The target is the Like-Sm ribonucleoprotein core from Thermoprotei.

Target sequence: MSIATEPARRFTAKLNSLIDHVVIVTTSDGKTYTGKLTGFDPSTLSVVIEEAKDSSGNQWPIIIISGSRLAEIKVGESEVFNAKEFMEFLLRFGNIDRSQVKVYEDANVVEVSRTIRVSKNGVEGSGPLAQKVNTLFREYLRTKGVVIS

Starting minibinder: SEEILRRLFAAKQAWLEGQISDREFARAFRRAKRFAREEERSGGFSPSFMRFLRRLMRNMERDLEEAERAAQ

Here is the predicted structure of the unmutated complex.
Amino acid sequence: MSIATEPARRFTAKLNSLIDHVVIVTTSDGKTYTGKLTGFDPSTLSVVIEEAKDSSGNQWPIIIISGSRLAEIKVGESEVFNAKEFMEFLLRFGNIDRSQVKVYEDANVVEVSRTIRVSKNGVEGSGPLAQKVNTLFREYLRTKGVVIS
Amino acid sequence: SEEILRRLFAAKQAWLEGQISDREFARAFRRAKRFAREEERSGGFSPSFMRFLRRLMRNMERDLEEAERAAQ
């Protein structure tokens, strides 16, 4: 019982960190549901998704998915982007000077050279620097587990 | 040091724009991979950054493998 206490605590803590975030849940039959994770039962791993949309486009104010039917939970693209973390990525990999980068933590936005804006929705701007930032943004998201097409 | 990682991304950008060959990008990738292995052995980066770096390297490795198949 106590032997598995630390891994189980880390699992539950990670799942707790997703509460109130948009997730994509895949059930064992291959259907997907996108919505806000608002609860879970740690003993069964059943989850509550609010404002859910299924893969057919149907909408549900609340859906409860039994843990026995749950295949995977993924965080949506908009929820993986962290502006402060992305700034550190730019500084380490992008050869972009810290003086060129400003982070607006409350808005979750990075601004590069006052003309390029990076948010959960993507990179806004044009020119060679914007192209470079977009390449870094796509690679950053790929390392966070987001599939980029 | 970390300049190798910056050079990797410069090479990735040039590769996407068609300005360098698959072979040139692969060379930059191999240099960065060697650097990452050395830093892992020496403990130069935090465990969380090493996990991030490994994922980054694996993603680029897949890109190169895909490009090599497409060129056949």

All structures and binding effects here are computed predictions rather than measurements.

## Step 1: Leu53Ala

Leu53, on the binder's third helix, packs against the target's Phe93. True or false: Leu53Ala weakens predicted binding.

Result: True, predicted binding is weaker, and the starting design remains the baseline. The variant has no reliable docked position. Alanine is probably too short to cover the aromatic ring as leucine does.

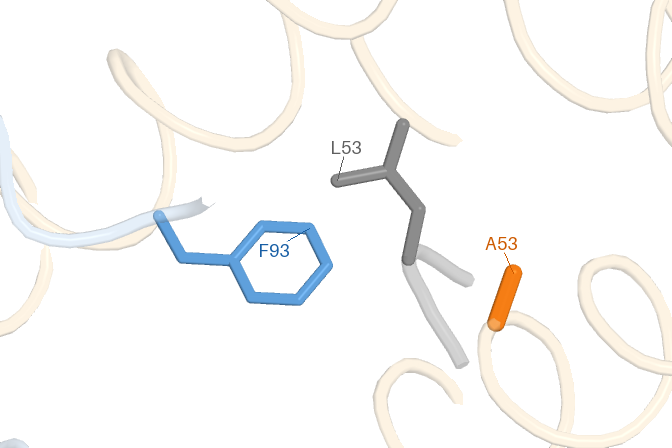
Leu53Ala superposed beside target Phe93, with the old side chain gray, the new one orange and target residues blue. Dashes in these pictures mark polar contacts in a single prediction; the description keeps to bonds found in a majority of the models.

## Step 2: Glu17Val

The binder's Glu17, on the first helix, only grazes target Gln131. How would you summarise the predicted effect of Glu17Val?

Result: Essentially unaltered predicted binding, so the baseline stays. Valine makes no lasting contact with the target, suggesting that this position lies outside the working interface.

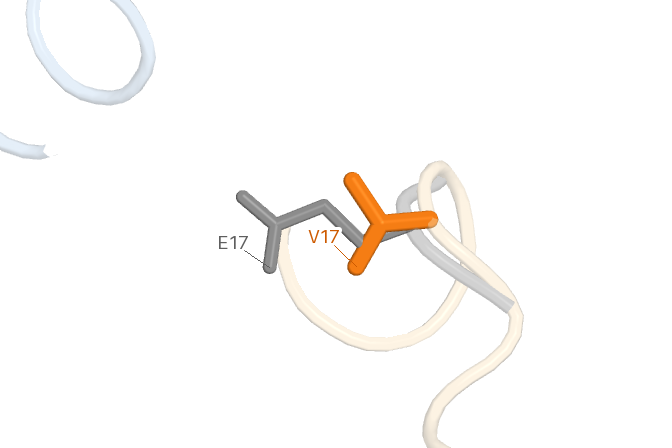
Glu17Val, with no target residue near enough to draw.

## Step 3: Asp63Asn

Asp63, on the binder's third helix, forms a salt bridge with target Arg142 and lies near the like-charged target Glu139. Going by the predictions, is Asp63Asn worth synthesizing for tighter binding?

Result: No, it is predicted to bind far worse and is dropped. No dependable complex emerges. Asparagine keeps the shape but removes the charge, so attraction to Arg142 seems to outweigh any repulsion from Glu139.

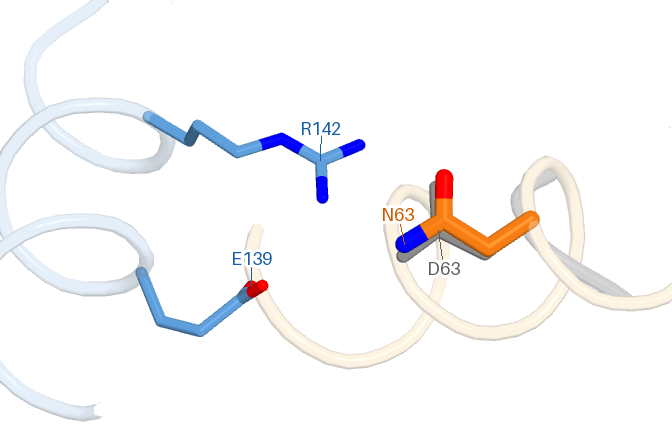
Asp63Asn superposed beside target Glu139 and Arg142.

## Step 4: Phe49Leu

The binder's Phe49, on the third helix, rests on target Arg92 and Phe93. True or false: Phe49Leu lowers predicted affinity.

Result: False; predicted affinity barely shifts, and the baseline keeps Phe49. Leucine only brushes those residues. Binder Leu56 trades target Phe93 for Glu139, and binder Gln13 loses its hydrogen bond to target Thr135. The ring at 49 appears dispensable, at least with another hydrophobic residue in its place.

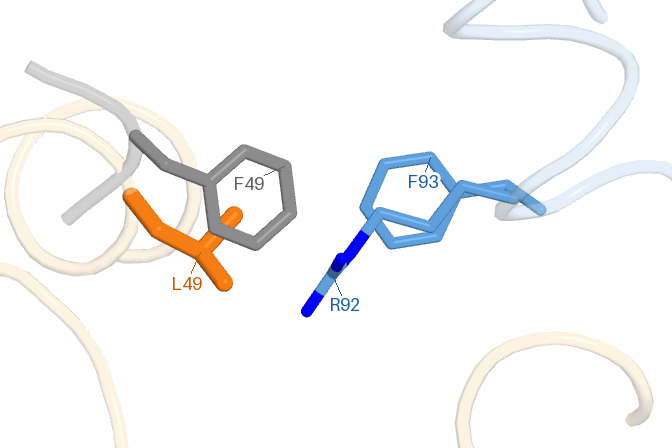
Phe49Leu beside target Arg92 and Phe93.

## Step 5: Glu2Pro and Phe45Asp

Glu2, on the binder's first helix, and Phe45, in a binder loop, each skim target Arg92. What do Glu2Pro and Phe45Asp together do to predicted binding?

Result: They greatly reduce predicted binding, and neither is kept. The model cannot place the variant with confidence. Proline removes a negative charge near Arg92, while aspartate replaces a ring that may support the binder's fold. Either or both could be responsible.

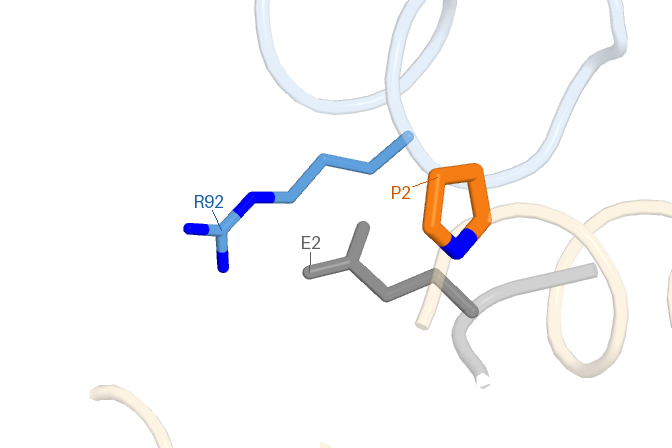
Glu2Pro superposed beside target Arg92.

## Step 6: Phe9Ala

From the first helix, binder Phe9 packs against target Phe89, Phe93, Leu136 and Glu139. If tighter predicted binding is the goal, should you make Phe9Ala?

Result: No, it is expected to bind far worse, and the baseline is unchanged. Its placement on the target is uncertain. Cutting the side chain back to a methyl group likely leaves this largely hydrophobic patch unfilled.

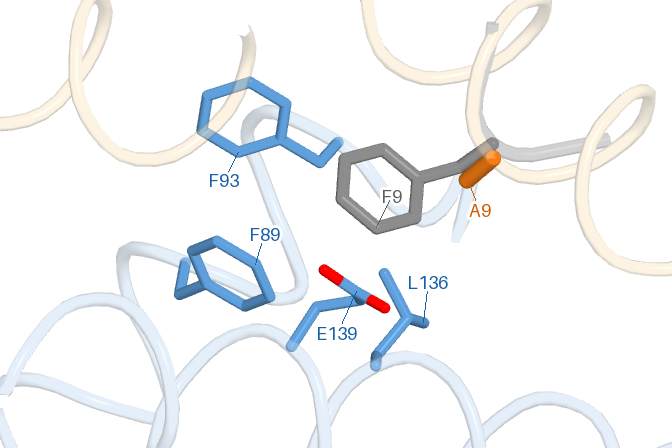
Phe9Ala superposed among target Phe89, Phe93, Leu136 and Glu139.

## Step 7: Phe52Glu

Binder Phe52, on the third helix, lies against target Phe89, Phe93 and Thr143. True or false: Phe52Glu makes a weaker binder in the predictions.

Result: True, predicted binding is much weaker, so the mutation is discarded. No trustworthy binding arrangement is found. A carboxylate pressed against aromatic rings would give up water with little in return, which is the likely cost.

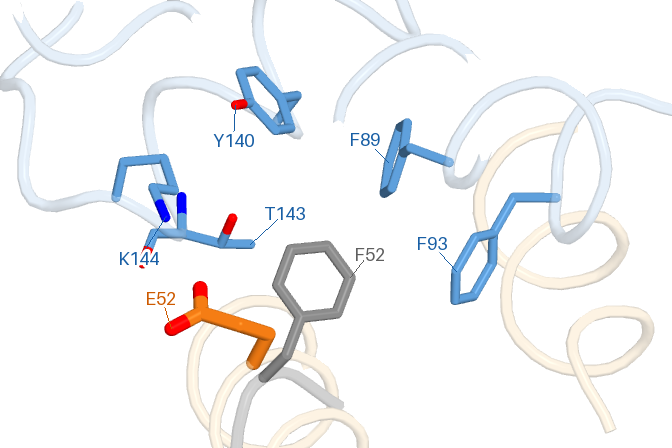
Phe52Glu superposed near target Phe89, Phe93, Tyr140, Thr143 and Lys144.

## Step 8: Glu2Asp and Phe9Leu

On the binder's first helix, Glu2 grazes target Arg92, and Phe9 covers target Phe89, Phe93, Leu136 and Glu139. How would you sum up the predicted effect of Glu2Asp with Phe9Leu?

Result: Reduced predicted binding, and both are dropped. The complex is not confidently modelled. Each mutation keeps the general chemistry but shortens the reach, and this step cannot separate their effects.

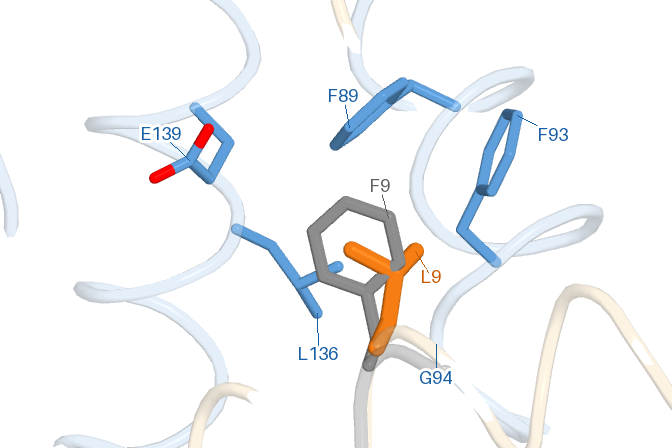
Phe9Leu superposed near target Phe89, Phe93, Leu136 and Glu139.

## Step 9: Leu56Phe

Binder Leu56, on the third helix, packs against target Phe93 and Thr143. Is Leu56Phe worth synthesizing if you want higher predicted affinity?

Result: Yes, it is predicted to bind better and becomes the baseline. Phe56 keeps those partners and also reaches target Phe89 and Glu139, so the larger ring probably fills space that leucine leaves open.

Its neighbours adjust. Binder Phe9 trades target Phe89 for Thr135, while binder Phe45 and Phe49 gain packing on target Arg92 and Glu88, respectively. Binder Phe52 leaves target Phe93, and binder Gln13 loses its hydrogen bond to target Thr135.

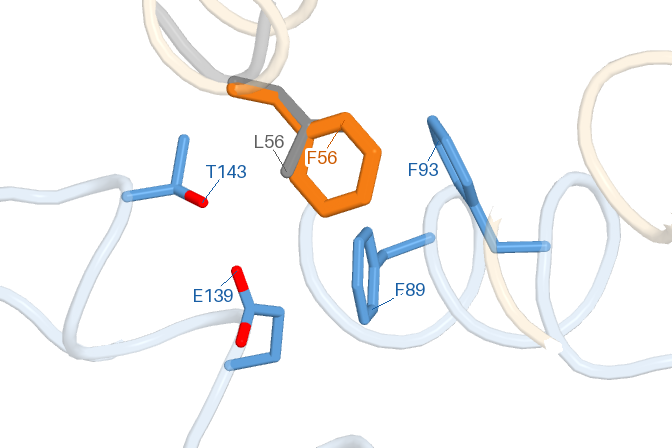
Leu56Phe overlaid among target Phe89, Phe93, Glu139 and Thr143.

## Step 10: Lys12Tyr

Lys12, on the binder's first helix, forms a salt bridge with target Glu139 and sits near the like-charged target Arg142. True or false: Lys12Tyr weakens computed binding.

Result: True, computed binding weakens, and Lys12 stays. Tyrosine hydrogen-bonds to both target residues and packs on Glu139. These neutral contacts apparently fail to make up for the lost charge pair.

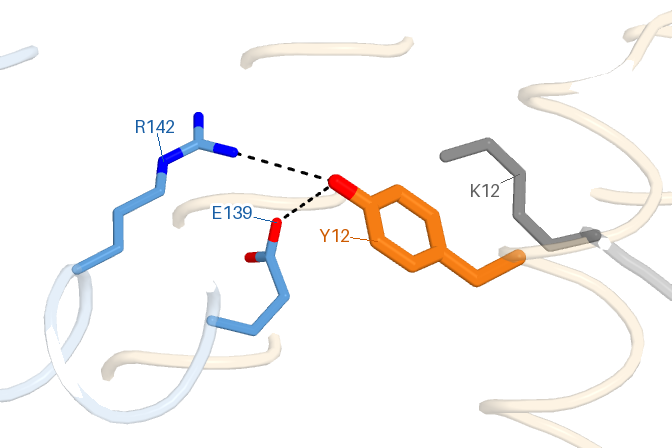
Lys12Tyr beside target Glu139 and Arg142.

## Step 11: Phe52Val

In the current baseline, binder Phe52 packs from the third helix against target Phe89, Tyr140, Thr143 and Lys144. What is the predicted consequence of Phe52Val?

Result: Enhanced predicted binding, and Val52 joins Phe56 in the baseline. Valine packs on target Glu85, Phe89 and Thr143, while binder Arg55 loses a hydrogen bond to the Thr143 backbone. The contacts alone do not explain the gain. With Phe56 one helical turn away, a smaller residue may ease crowding, and valine, unlike the glutamate of step 7, stays hydrophobic.

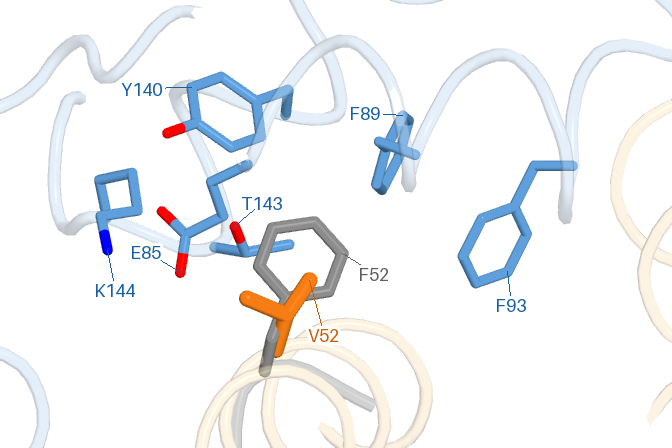
Phe52Val near target Glu85, Phe89, Phe93, Tyr140, Thr143 and Lys144.

## Step 12: Gln72Lys

Gln72, at the binder's C-terminus, has no stable contact with the target. Do the predictions make Gln72Lys worth trying for a tighter grip?

Result: Probably not; predicted binding looks unchanged, and the baseline stays. Lysine finds no steady partner either, so the added charge is likely too remote to matter.

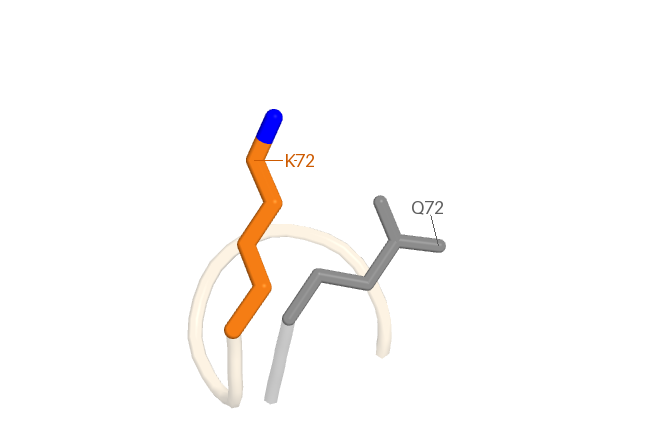
Gln72Lys, with no target residue close enough to show.

## Step 13: Lys12Tyr with Val52

With Val52 in place, binder Lys12 still pairs with target Glu139, close to Arg142. True or false: Lys12Tyr lowers predicted affinity in this setting.

Result: True, predicted affinity falls sharply, and the mutation is dropped. This time the binder has no reliable placement. Loss of the salt bridge is again the likely cause, though the contacts do not show why the penalty is larger.

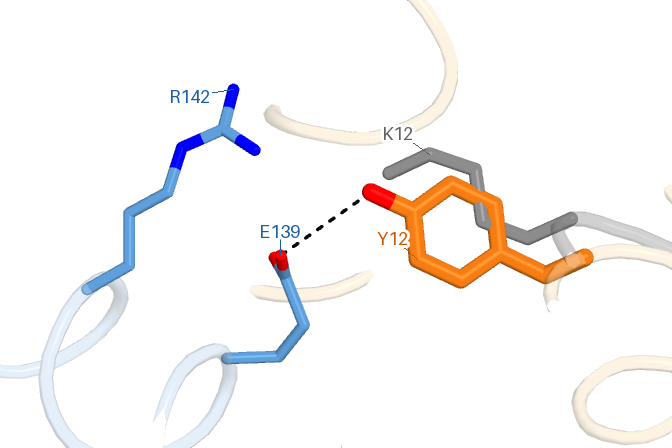
Lys12Tyr near target Glu139 and Arg142.

## Step 14: Phe9Met

Binder Phe9 now packs from the first helix on target Phe93, Thr135, Leu136 and Glu139. How would you summarise the modelled effect of Phe9Met?

Result: Greatly reduced modelled binding, so the baseline keeps Phe9. The docking is uncertain. Methionine is hydrophobic but slimmer and more flexible, and as the only change it may cover too little of this patch.

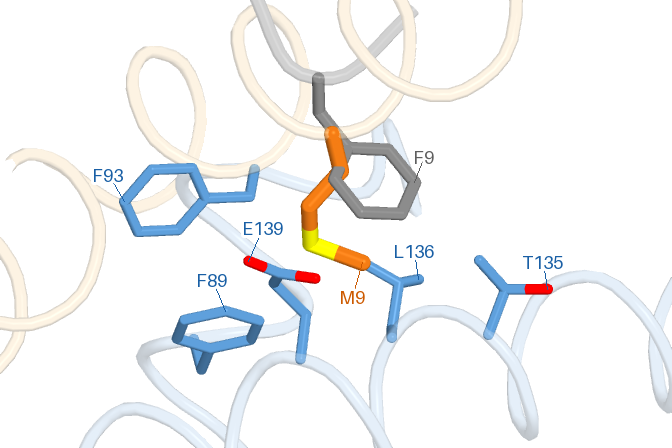
Phe9Met superposed among target Phe89, Phe93, Thr135, Leu136 and Glu139.

## Step 15: Glu2Asp

In this baseline, Glu2 on the binder's first helix forms a salt bridge with target Arg92. Is Glu2Asp worth synthesizing if your goal is tighter predicted binding?

Result: No, it is predicted to bind worse and is not kept. Aspartate retains the salt bridge and also packs on Arg92, so the contacts do not account for the decline. The shorter side chain may make the pairing more strained. This mutation could also have contributed to the loss in step 8.

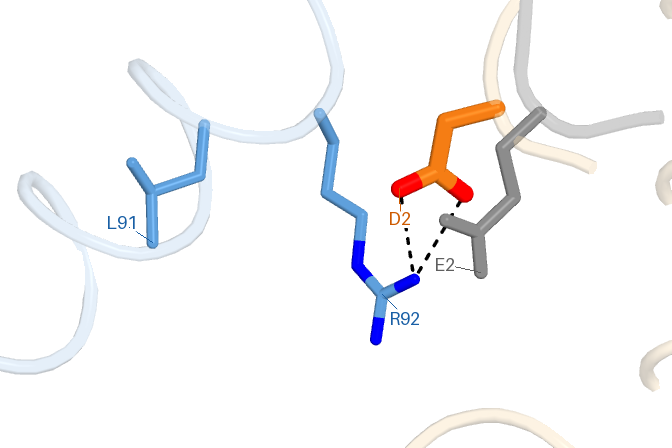
Glu2Asp beside target Leu91 and Arg92.

## Step 16: Met60Ser

Binder Met60, on the third helix, lightly touches target Glu139 and Arg142. True or false: Met60Ser makes predicted binding weaker.

Result: True, predicted binding is weaker, and Met60 remains. Serine has no steady target contact. Binder Lys12 gains packing on target Glu139, but binder Phe56 loses target Phe89 and Thr143. Methionine may therefore help by holding the neighbouring ring in position.

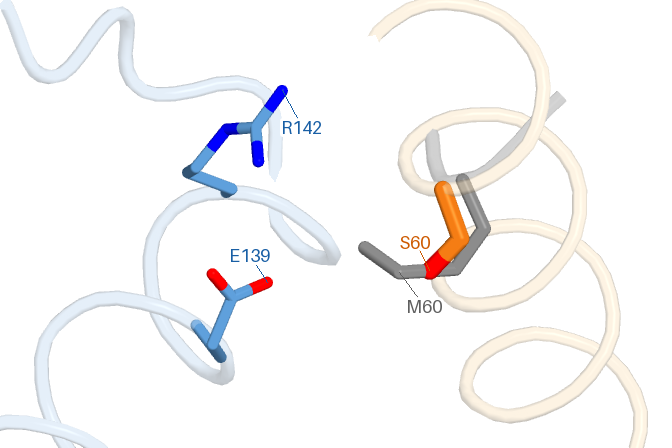
Met60Ser near target Glu139 and Arg142.

## Step 17: Phe9Met and Gln13Ile

On the binder's first helix, Phe9 packs on target Phe93, Thr135, Leu136 and Glu139, while Gln13 only brushes Thr135. What is the predicted effect of combining Phe9Met with Gln13Ile?

Result: Enhanced predicted binding, and both enter the baseline. Met9 packs on target Phe93, Leu136 and Glu139, and Ile13 takes over Thr135. Binder Val52 gains target Phe93 and loses Glu85, and binder Asn59 gains a backbone hydrogen bond to target Arg142. Binder Phe45 and Phe49 lose their packing on target Arg92 and Glu88, respectively.

Phe9Met alone fares far worse on the same baseline in step 14, so Ile13 makes the difference when Met9 is present, plausibly by covering surface that methionine leaves bare. Gln13Ile is not tested alone, so whether Met9 itself helps is unknown.

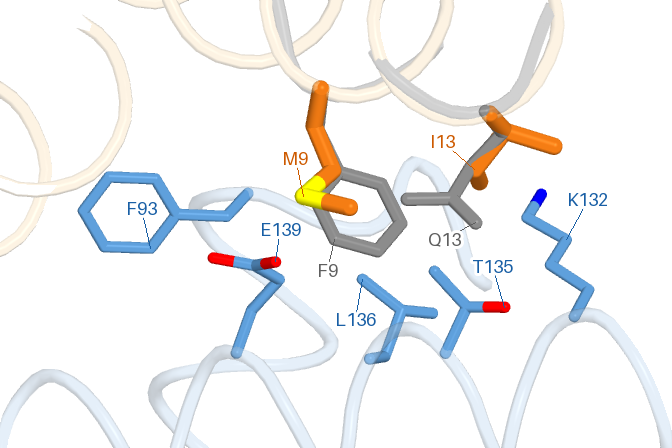
Phe9Met and Gln13Ile overlaid near target Phe93, Lys132, Thr135, Leu136 and Glu139.

## Step 18: Phe35His

Phe35, on the binder's second helix, makes no persistent contact with the target. Should you synthesize Phe35His in pursuit of tighter predicted binding?

Result: No, it is expected to bind far worse and is discarded. No convincing complex is modelled, and interface contacts offer no explanation. Phe35 may help pack the binder's helices together, a job for which the more polar histidine is less suited.

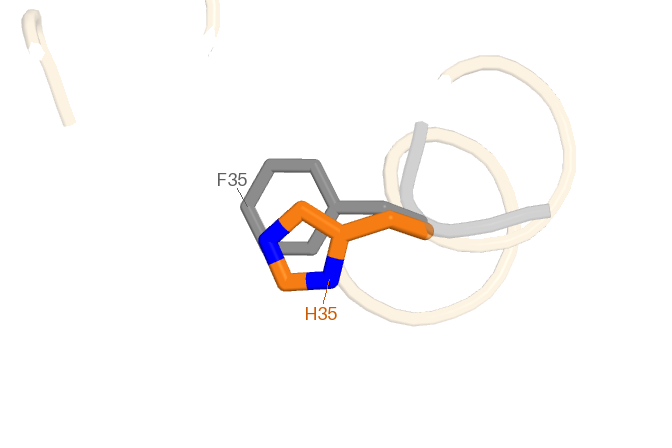
Phe35His, with no target residue within drawing range.

## Step 19: Lys12Tyr with Met9 and Ile13

Now flanked by Met9 and Ile13, binder Lys12 keeps its salt bridge to target Glu139 near Arg142. True or false: Lys12Tyr weakens predicted binding here.

Result: True, predicted binding is far weaker, and the baseline stands. Tyrosine hydrogen-bonds to both target residues and packs on Glu139. Binder Phe45, Val52 and Phe56 gain packing on target Arg92, Phe89 and Glu139, respectively. However, Met9 loses Glu139, Val52 loses Phe93, and binder Asn59 loses its backbone hydrogen bond to Arg142. Across the baselines tried, a neutral ring seems a poor substitute for lysine's charge.

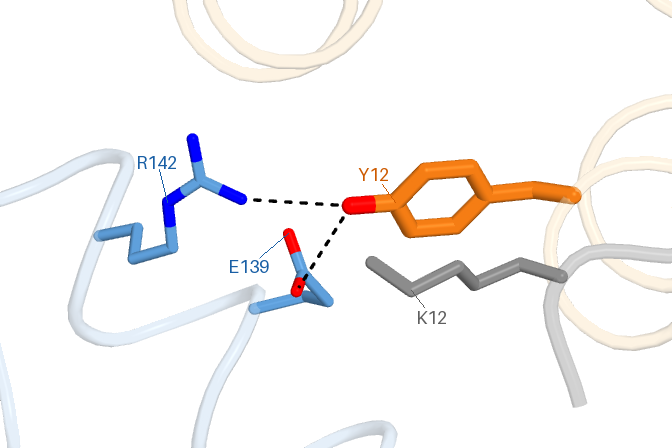
Lys12Tyr alongside target Glu139 and Arg142.

## The final design

The best design comes from step 17 and carries Phe9Met, Gln13Ile, Phe52Val and Leu56Phe. It is predicted to bind far better than the starting design, with a confidently modelled interface.

Final sequence: SEEILRRLMAAKIAWLEGQISDREFARAFRRAKRFAREEERSGGFSPSFMRVLRRFMRNMERDLEEAERAAQ

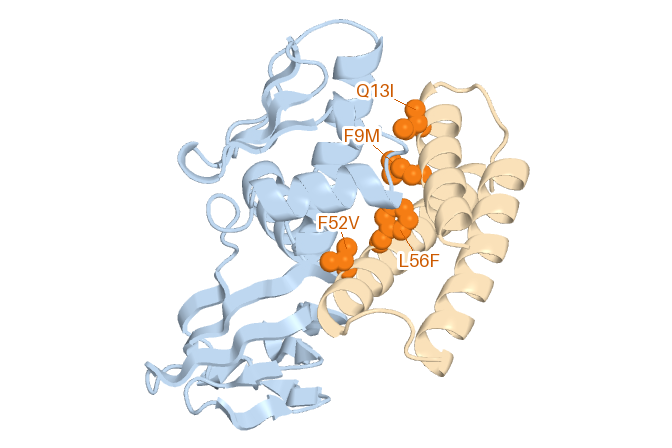
The whole final complex, with the target pale blue, the binder pale orange and side chains that differ from the start as orange spheres.

## What this target wants

The predictions favor hydrophobic cover around target Phe93, supplied by binder Leu5, Met9, Phe49, Val52, Leu53 and Phe56, with Arg6 also packing there. Position 56 favors an aromatic ring that reaches target Phe89, and beside it position 52 favors a compact hydrophobic residue. Position 49 tolerates leucine. Position 9 needs bulk against target Phe93 and Leu136: phenylalanine, or methionine with Ile13 covering target Thr135.

Around this patch, the predictions favor complementary charges: binder Glu2 with target Arg92, Lys12 with target Glu139, and Asp63 with target Arg142. Binder Arg6, Arg55 and Asn59 add hydrogen bonds to the target backbone, though their importance is untested.

The predictions argue against neutral replacements at binder positions 12 and 63, a shorter acid at 2, a negative charge at 52, and small side chains at 9, 53 or 60. They also favor keeping Phe35, although it makes no steady target contact, while the changes at 17 and 72 offer nothing. Neighbouring positions are best judged together, since a mutation that lowers predicted binding alone can be part of a pair that raises it.